# Interface review of an antibody Fv against a Streptomyces transposase

Target, a Streptomyces transposase or possibly one domain of it: MSRRPAWLFEGARIYDPSKDCEAVVQFVGEWNDPRTHRIVPDAVFLRPEGGGAEWVVTDHQALRQADAR

Starting Fv: VH: EVQLLESGGGLVQPGGSLRLSCAASGFTFSEYEMSWVRQAPGKGLEWVSSILADGDYIYYADSVKGRFTISRDNSKNTLYLQMNSLRAEDTAVYYCARHGYLGTDGGNGDHVWGQGTTVTVSS VL: QAVLTQPASLSASPGASASLTCTLRSGINVDDKIIYWYQQKPGSPPQYLLRYFSDSVKQQGSGVPSRFSGSKDASANAGILLISGLQSEDEADYYCMIRHNIIWVFGGGTKLTVL

The two are predicted to dock like this:
Amino acid sequence: MSRRPAWLFEGARIYDPSKDCEAVVQFVGEWNDPRTHRIVPDAVFLRPEGGGAEWVVTDHQALRQADAR
Amino acid sequence: EVQLLESGGGLVQPGGSLRLSCAASGFTFSEYEMSWVRQAPGKGLEWVSSILADGDYIYYADSVKGRFTISRDNSKNTLYLQMNSLRAEDTAVYYCARHGYLGTDGGNGDHVWGQGTTVTVSS
Amino acid sequence: QAVLTQPASLSASPGASASLTCTLRSGINVDDKIIYWYQQKPGSPPQYLLRYFSDSVKQQGSGVPSRFSGSKDASANAGILLISGLQSEDEADYYCMIRHNIIWVFGGGTKLTVL
Repeated sequence: MSRRPAWLFEGARIYDPSKDCEAVVQFVGEWNDPRTHRIVPDAVFLRPEGGGAEWVVTDHQALRQADAR
Repeated sequence: EVQLLESGGGLVQPGGSLRLSCAASGFTFSEYEMSWVRQAPGKGLEWVSSILADGDYIYYADSVKGRFTISRDNSKNTLYLQMNSLRAEDTAVYYCARHGYLGTDGGNGDHVWGQGTTVTVSS
Repeated sequence: QAVLTQPASLSASPGASASLTCTLRSGINVDDKIIYWYQQKPGSPPQYLLRYFSDSVKQQGSGVPSRFSGSKDASANAGILLISGLQSEDEADYYCMIRHNIIWVFGGGTKLTVL
């Protein structure tokens, strides 16, 4: 079982390599996907730092800490 | 000045239907998660349903699942709640709410509530 | 067991402070949750006050006075809304909320009486 890193919490700024963008965590935790009816233990909902539509990452190990500002 | 204005409430008999609307202005509606929250007379707040910005994910409270349908029309800046098979316990003020962004400055981080529209289900 | 528990009522004097608690049920750790707070006056919709995750990750609602602030008591598994310098206009119902399984879960609300 993969542990959630301490830097991955609601409100944290992170980097999503698959989108090549910095994002802010809107929710992280157990998620019952309403489209597939499967439970995702550590789903991460993200928005771009400047605003926009959310997306979900179901494998949080793909995420990285954001660069220092 | 973000504004949310609900309409479509009224008096209906059990088993009946109503469609609520929420007109949004003052923000980019298509970028925000929207919710319906209700409050029965003399009671607390109860979340009803949420829909993400592009409509990909929709969630319902167990108490309304199968009877209520949330939808949005981003071209009209309008949120909807279709309520079917209404019951007395659905009597409440229904609020439209905008979810605020985490990690943003200013008013985009605020949760915003409408004024509410009243639904009364009574024989 | 309710997901969030708030005391039904609380009284405090003008000029004093009030500490409103929002206790999460066993199995949900307050350290993992943003606690959202709303004020509702009779006959009016709720109004967003603030949210609190930590001292470095929080947000004050637009136009909400700085005398409103959030915190947590980890030993009690609770979020806290602190209102200092109480004014008569602070008399209202106060709701906490968390996102749990991404959905909104409200506390039962606390009626704050100022006098």

Binder residues are marked HC for the heavy chain and LC for the light chain, and numbering runs sequentially along each chain, not by an antibody scheme. The structures here are models, and every effect on binding is a prediction drawn from them, not a measurement.

The site on the target spans strands and loops. The strands carry aromatic Phe27, Trp31 and Phe45, aliphatic Val24 and Val56, polar Gln26 and positively charged Arg47. The loops contribute Phe9 to Gly11, Glu30, Pro34, Arg35 and Gly51 to Glu54.

Each trial makes one mutation in the reference, meaning the best design so far, and is compared with it. The starting Fv is the first reference.

## The CDR3 loops near target Phe27 and Val24

Trial 1 changes LC arginine 99 to tyrosine, at a CDR-L3 position that only grazes target Gln26 and Phe27. Predicted binding is much weaker, and the arginine stays. The mutant cannot be placed reliably on the target, so its contacts are unknown. The arginine's charge or flexibility may matter more than its light contact suggests.

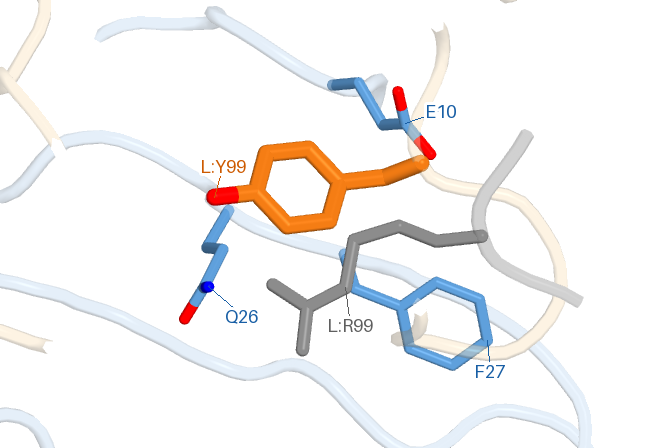
LC arginine 99 to tyrosine, with the old side chain in gray, the new one in orange, and target Glu10, Gln26 and Phe27 in blue. In every panel, a dashed line is a polar contact in that particular model; the text follows the consensus of the predictions, so the two can differ.

Trial 2 changes LC asparagine 101 to isoleucine in the same loop, where the asparagine brushes target Phe27 and Glu30. The mutation is computed to be strongly unfavorable and is dropped. No dependable complex emerges. A branched hydrocarbon may be a poor substitute for a small amide that can hydrogen bond, particularly beside a charged target residue.

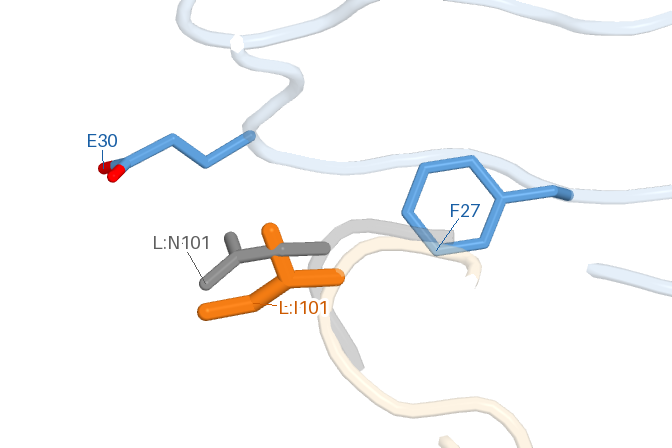
LC asparagine 101 to isoleucine, beside target Phe27 and Glu30.

Trial 3 changes HC glycine 103 to isoleucine in CDR-H3. The glycine makes only marginal contact with target Val24. The mutation is predicted to be harmful, so the reference stands. The binding geometry becomes uncertain, perhaps because the loop lacks room for a side chain or needs a backbone shape that glycine adopts more easily.

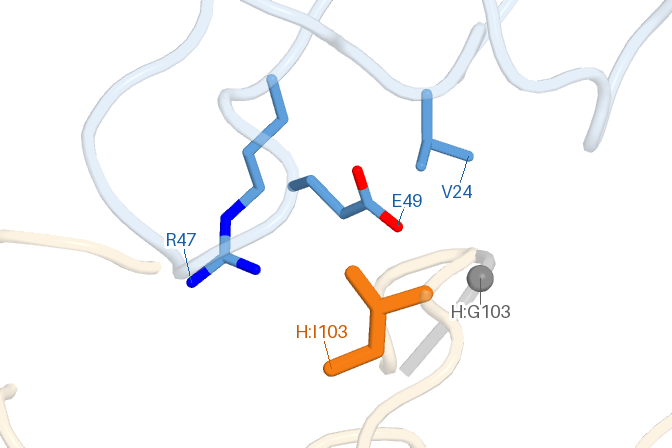
HC glycine 103 to isoleucine, with target Val24, Arg47 and Glu49.

## The heavy chain at target Phe45 and Arg47

Trial 4 changes HC leucine 52 to isoleucine, where CDR-H2 rests against target Phe45. The swap is predicted to be harmless but brings no clear gain, and it is not kept. Isoleucine gives up the Phe45 contact and just reaches target Glu54, which suggests that this particular piece of packing contributes little.

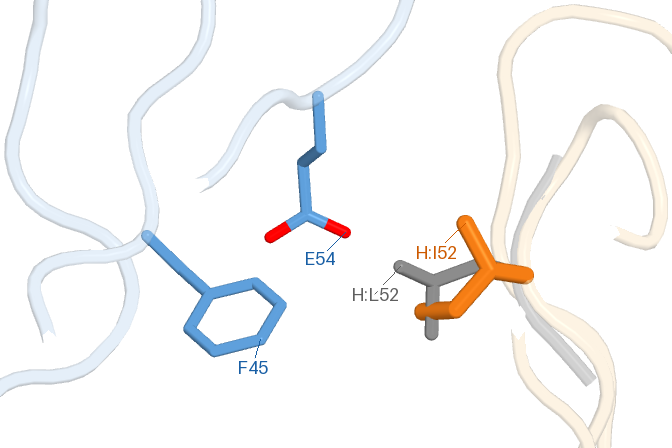
HC leucine 52 to isoleucine, near target Phe45 and Glu54.

Trial 5 changes HC tyrosine 101 to serine in CDR-H3. The tyrosine hydrogen bonds to target Arg47 and lies against both that residue and Gly51. Predicted binding is far weaker, and the mutation is discarded. The model gives no trustworthy placement. Serine keeps a hydroxyl, but it is probably too short to replace the tyrosine's interactions and offers nothing in compensation.

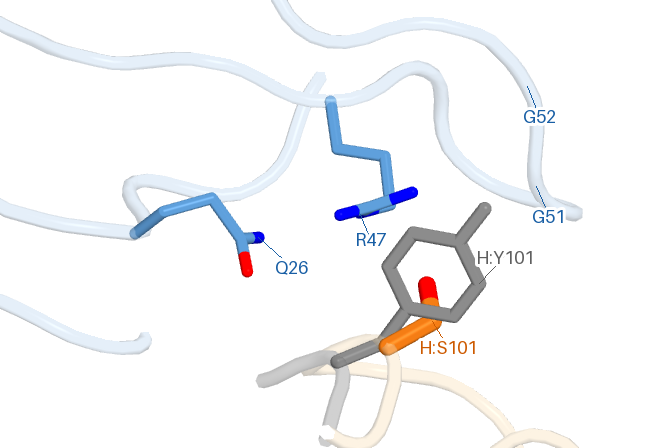
HC tyrosine 101 to serine, with target Gln26, Arg47, Gly51 and Gly52.

## The surface around target Trp31, Pro34 and Phe45

Trial 6 changes HC tyrosine 57 to tryptophan. This CDR-H2 ring sits among target Trp31, Pro34, Arg35 and Val56. The mutation is computed to be unfavorable, and tyrosine is retained. With no reliable complex to inspect, one plausible reading is that the larger ring fits poorly among so many neighbors.

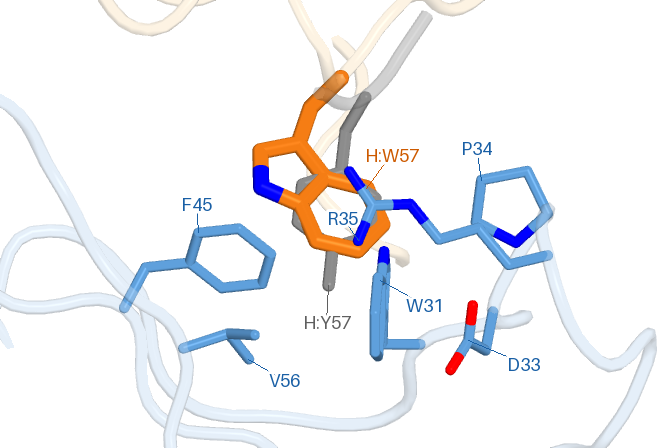
HC tyrosine 57 to tryptophan, among target Trp31, Asp33, Pro34, Arg35, Phe45 and Val56.

Trial 7 changes LC isoleucine 102 to valine. From CDR-L3, the isoleucine presses into the aromatic cluster of target Phe27, Trp31 and Phe45. Although it removes only one carbon, the mutation is predicted to be very harmful and is rejected. The Fv no longer settles into a well-defined position. Valine may keep the constraints of a branched side chain while fitting the rings less closely.

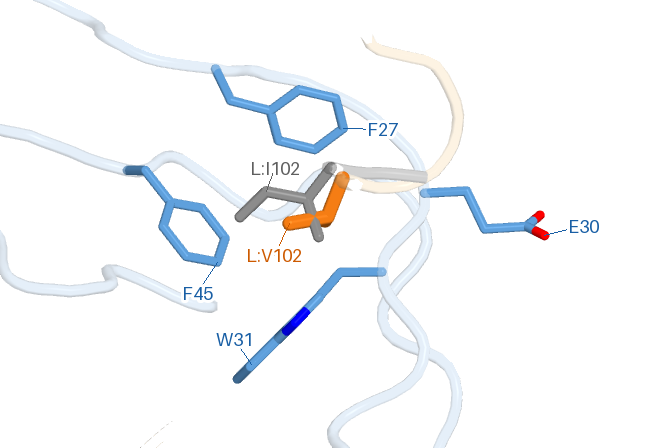
LC isoleucine 102 to valine, facing target Phe27, Glu30, Trp31 and Phe45.

Trial 8 changes HC isoleucine 58 to glycine, removing a side chain from a residue that scarcely meets target Pro34. Predicted binding is much weaker, so the isoleucine stays. The mutant's placement is unresolved, and so faint a contact does not explain the loss. The isoleucine may instead steady its neighbors, HC Tyr57 and HC Tyr59, which both engage target Trp31 and Pro34.

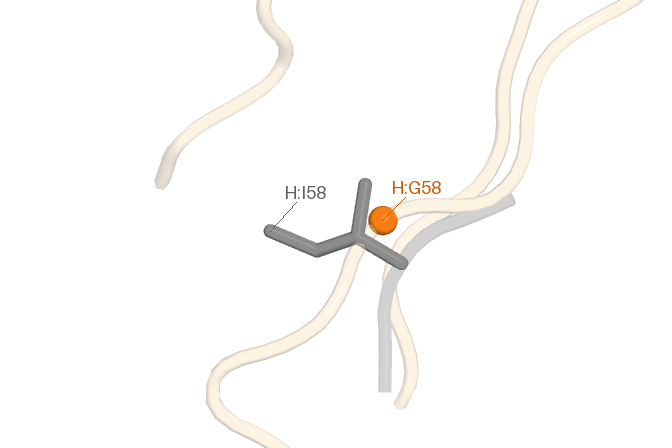
HC isoleucine 58 to glycine, with no target residue close enough to be drawn.

Trial 9 changes HC leucine 52 to phenylalanine, again at the contact with target Phe45. Predicted binding is essentially unchanged, and the reference keeps leucine. The new ring holds the Phe45 contact and also lies against target Glu54. Together with the isoleucine result, this suggests a position that accepts several hydrophobic shapes without rewarding added bulk.

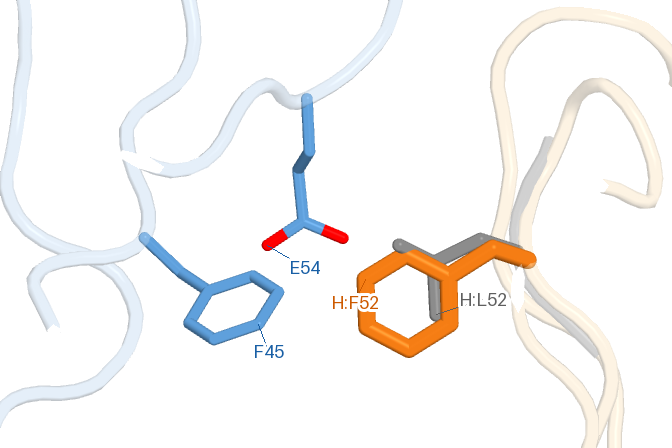
HC leucine 52 to phenylalanine, near target Phe45 and Glu54.

Trial 10 changes LC isoleucine 102 to proline, at the contact with target Phe27, Trp31 and Phe45. The mutation is computed to be neutral and is not carried forward. Proline touches the same aromatic residues, and HC Tyr59 gains packing against target Trp31. Since proline is no larger than valine, size alone cannot explain this position. Its ring may shape the loop in a way that preserves the fit.

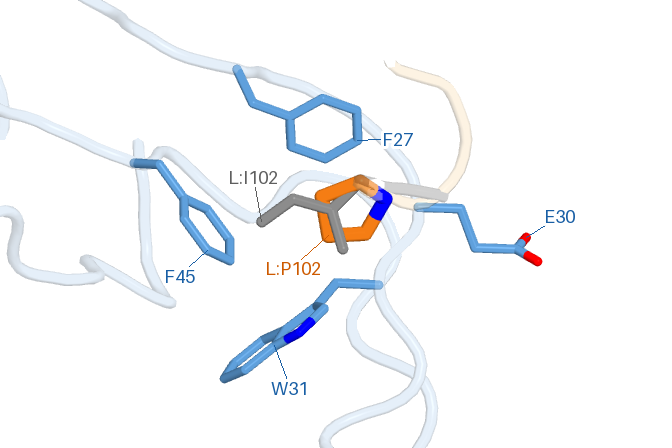
LC isoleucine 102 to proline, facing target Phe27, Glu30, Trp31 and Phe45.

## The CDR1 loops near target Gly52 and Glu10

Trial 11 changes HC glutamate 31 to glutamine in CDR-H1. The glutamate has a backbone hydrogen bond to target Arg47 and rests on Gly52. The mutation is predicted to be harmless, with no clear benefit, and is set aside. Glutamine keeps the Gly52 contact without the hydrogen bond, so neither that bond nor the negative charge appears essential.

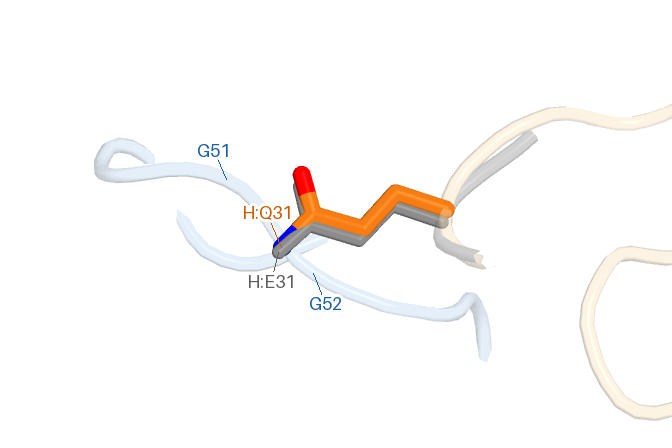
HC glutamate 31 to glutamine, beside target Gly51 and Gly52.

Trial 12 changes LC asparagine 29 to serine, at a CDR-L1 position with no persistent target contact. Predicted binding stays about level, and the reference is unchanged. Serine does not engage the target either, as expected for a mild polar substitution outside the interface.

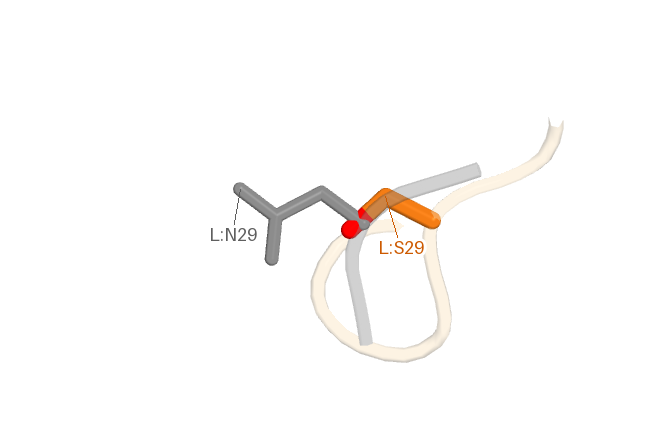
LC asparagine 29 to serine, with no target residue near enough to appear.

Trial 13 changes LC isoleucine 34 to valine, where CDR-L1 leans on target Glu10. The mutation is computed to be favorable, and this design becomes the reference. Valine keeps the packing and adds a backbone hydrogen bond to Glu10, possibly because the shorter side chain allows a closer approach. Elsewhere, HC Glu31 trades its backbone hydrogen bond to target Arg47 for a bond to the backbone of target Gly52, so the gain may not be purely local.

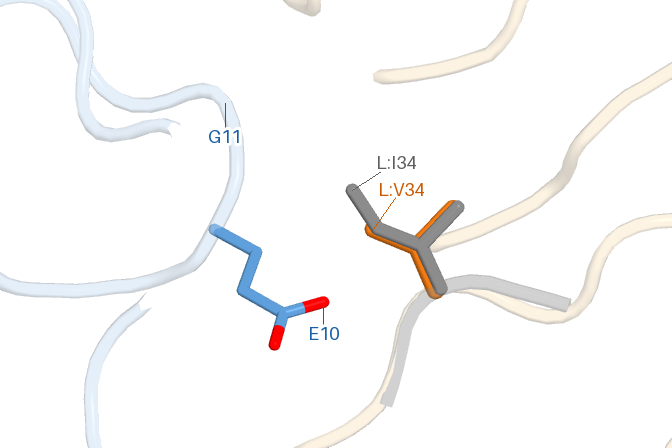
LC isoleucine 34 to valine, next to target Glu10 and Gly11.

## The CDR3 loops across the target's strands

Trial 14 changes LC isoleucine 102 to methionine in the reference that now carries LC Val34. The isoleucine still sits against target Phe27, Trp31 and Phe45. Predicted binding is stronger, and the mutation joins the reference. Methionine contacts the same rings, while HC Tyr57 gains contact with target Phe45 and HC Glu31 loses its bond to the target Gly52 backbone. The unchanged partners do not themselves explain the gain, but a flexible, unbranched chain with a polarizable sulfur may mold better to aromatic faces. Taken with valine and proline, this points to shape as well as hydrophobicity.

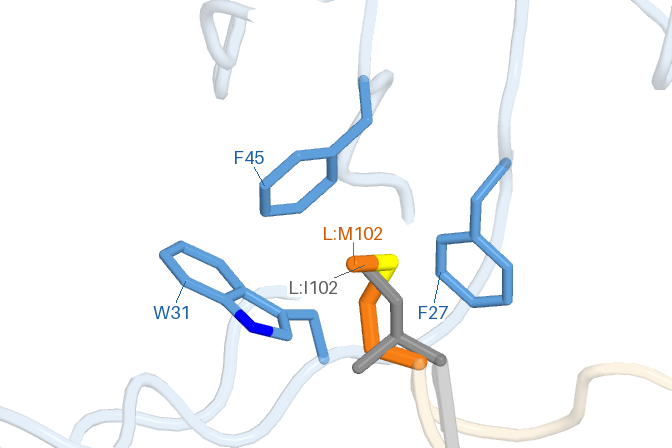
LC isoleucine 102 to methionine, facing target Phe27, Trp31 and Phe45.

Trial 15 changes HC tyrosine 101 to aspartate. In the current reference, the tyrosine lies against target Gln26, Arg47 and Glu54. The mutation is predicted to be helpful and is carried forward with both LC changes. Aspartate stays against target Arg47, forms a salt bridge with it and hydrogen bonds to Gln26. Its charge probably compensates for the missing ring in a way that neutral serine cannot.

Other contacts shift too. HC Glu31 loses a salt bridge it has with target Arg47 in the preceding reference and regains its bond to the Gly52 backbone. LC Val57 picks up contact with target Phe9, as does LC Asn101 with target Trp31, while HC Tyr57 leaves target Phe45.

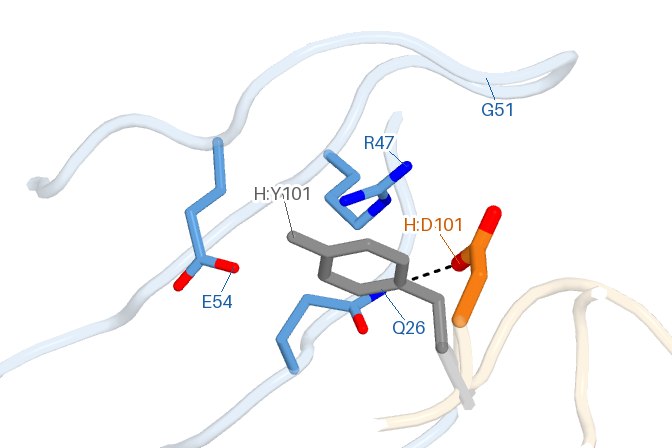
HC tyrosine 101 to aspartate, with target Gln26, Arg47, Gly51 and Glu54.

Trial 16 changes HC leucine 102 to glutamine. The leucine nestles against target Glu10, Gly11 and Gln26 and has a backbone hydrogen bond to Gln26. The mutation is computed to be strongly unfavorable, and leucine stays. No reliable arrangement is found for the mutant. A polar amide may be costly to bury here, and disturbed packing could also displace the backbone bond.

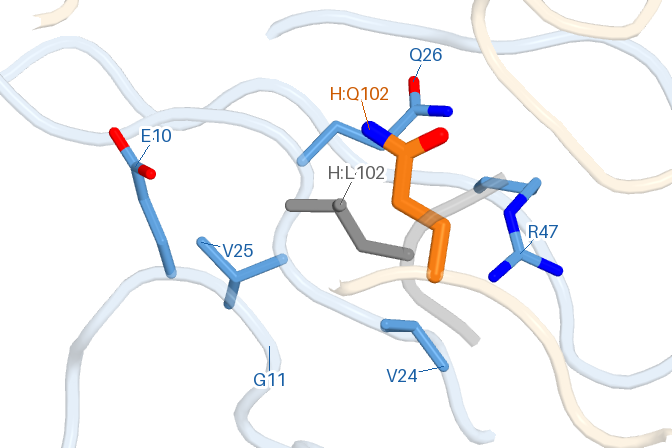
HC leucine 102 to glutamine, among target Glu10, Gly11, Val24, Val25, Gln26 and Arg47.

## The whole interface

The best design combines LC isoleucine 34 to valine, LC isoleucine 102 to methionine and HC tyrosine 101 to aspartate. Its predicted binding is much stronger than that of the starting Fv, and its interface is modeled with confidence.

Final Fv: VH: EVQLLESGGGLVQPGGSLRLSCAASGFTFSEYEMSWVRQAPGKGLEWVSSILADGDYIYYADSVKGRFTISRDNSKNTLYLQMNSLRAEDTAVYYCARHGDLGTDGGNGDHVWGQGTTVTVSS VL: QAVLTQPASLSASPGASASLTCTLRSGINVDDKVIYWYQQKPGSPPQYLLRYFSDSVKQQGSGVPSRFSGSKDASANAGILLISGLQSEDEADYYCMIRHNMIWVFGGGTKLTVL

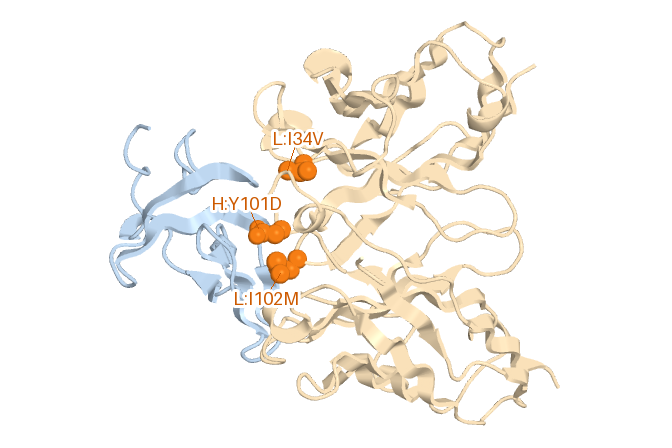
The whole final complex, with the target in pale blue, the binder in pale orange and the side chains that differ from the start as orange spheres.

The predictions favor a binder that meets both the aromatic and the polar parts of the target's strands. Against target Phe27, Trp31 and Phe45, they prefer flexible, hydrophobic methionine at LC 102, with isoleucine and proline tolerated. Against target Arg47 and Gln26, they prefer negatively charged aspartate at HC 101, next to nonpolar leucine at HC 102. Around these, they favor compact valine at LC 34 by target Glu10, and tyrosine over tryptophan at HC 57 by target Trp31 and Pro34. HC Tyr59 shares that surface, but no trial tests it.

The predictions also favor keeping LC Arg99, LC Asn101, HC Ile58 and HC Gly103 despite their faint starting contacts, though each is tested with only one substitute. In the final model, LC Arg99 rests on target Phe27, and LC Asn101 touches target Trp31 and hydrogen bonds to the backbone of target Asn32. HC 31, HC 52 and LC 29 accept the substitutions tried with little predicted effect. At the central contacts, the choices computed to be most damaging are serine at HC 101, glutamine at HC 102 and valine at LC 102.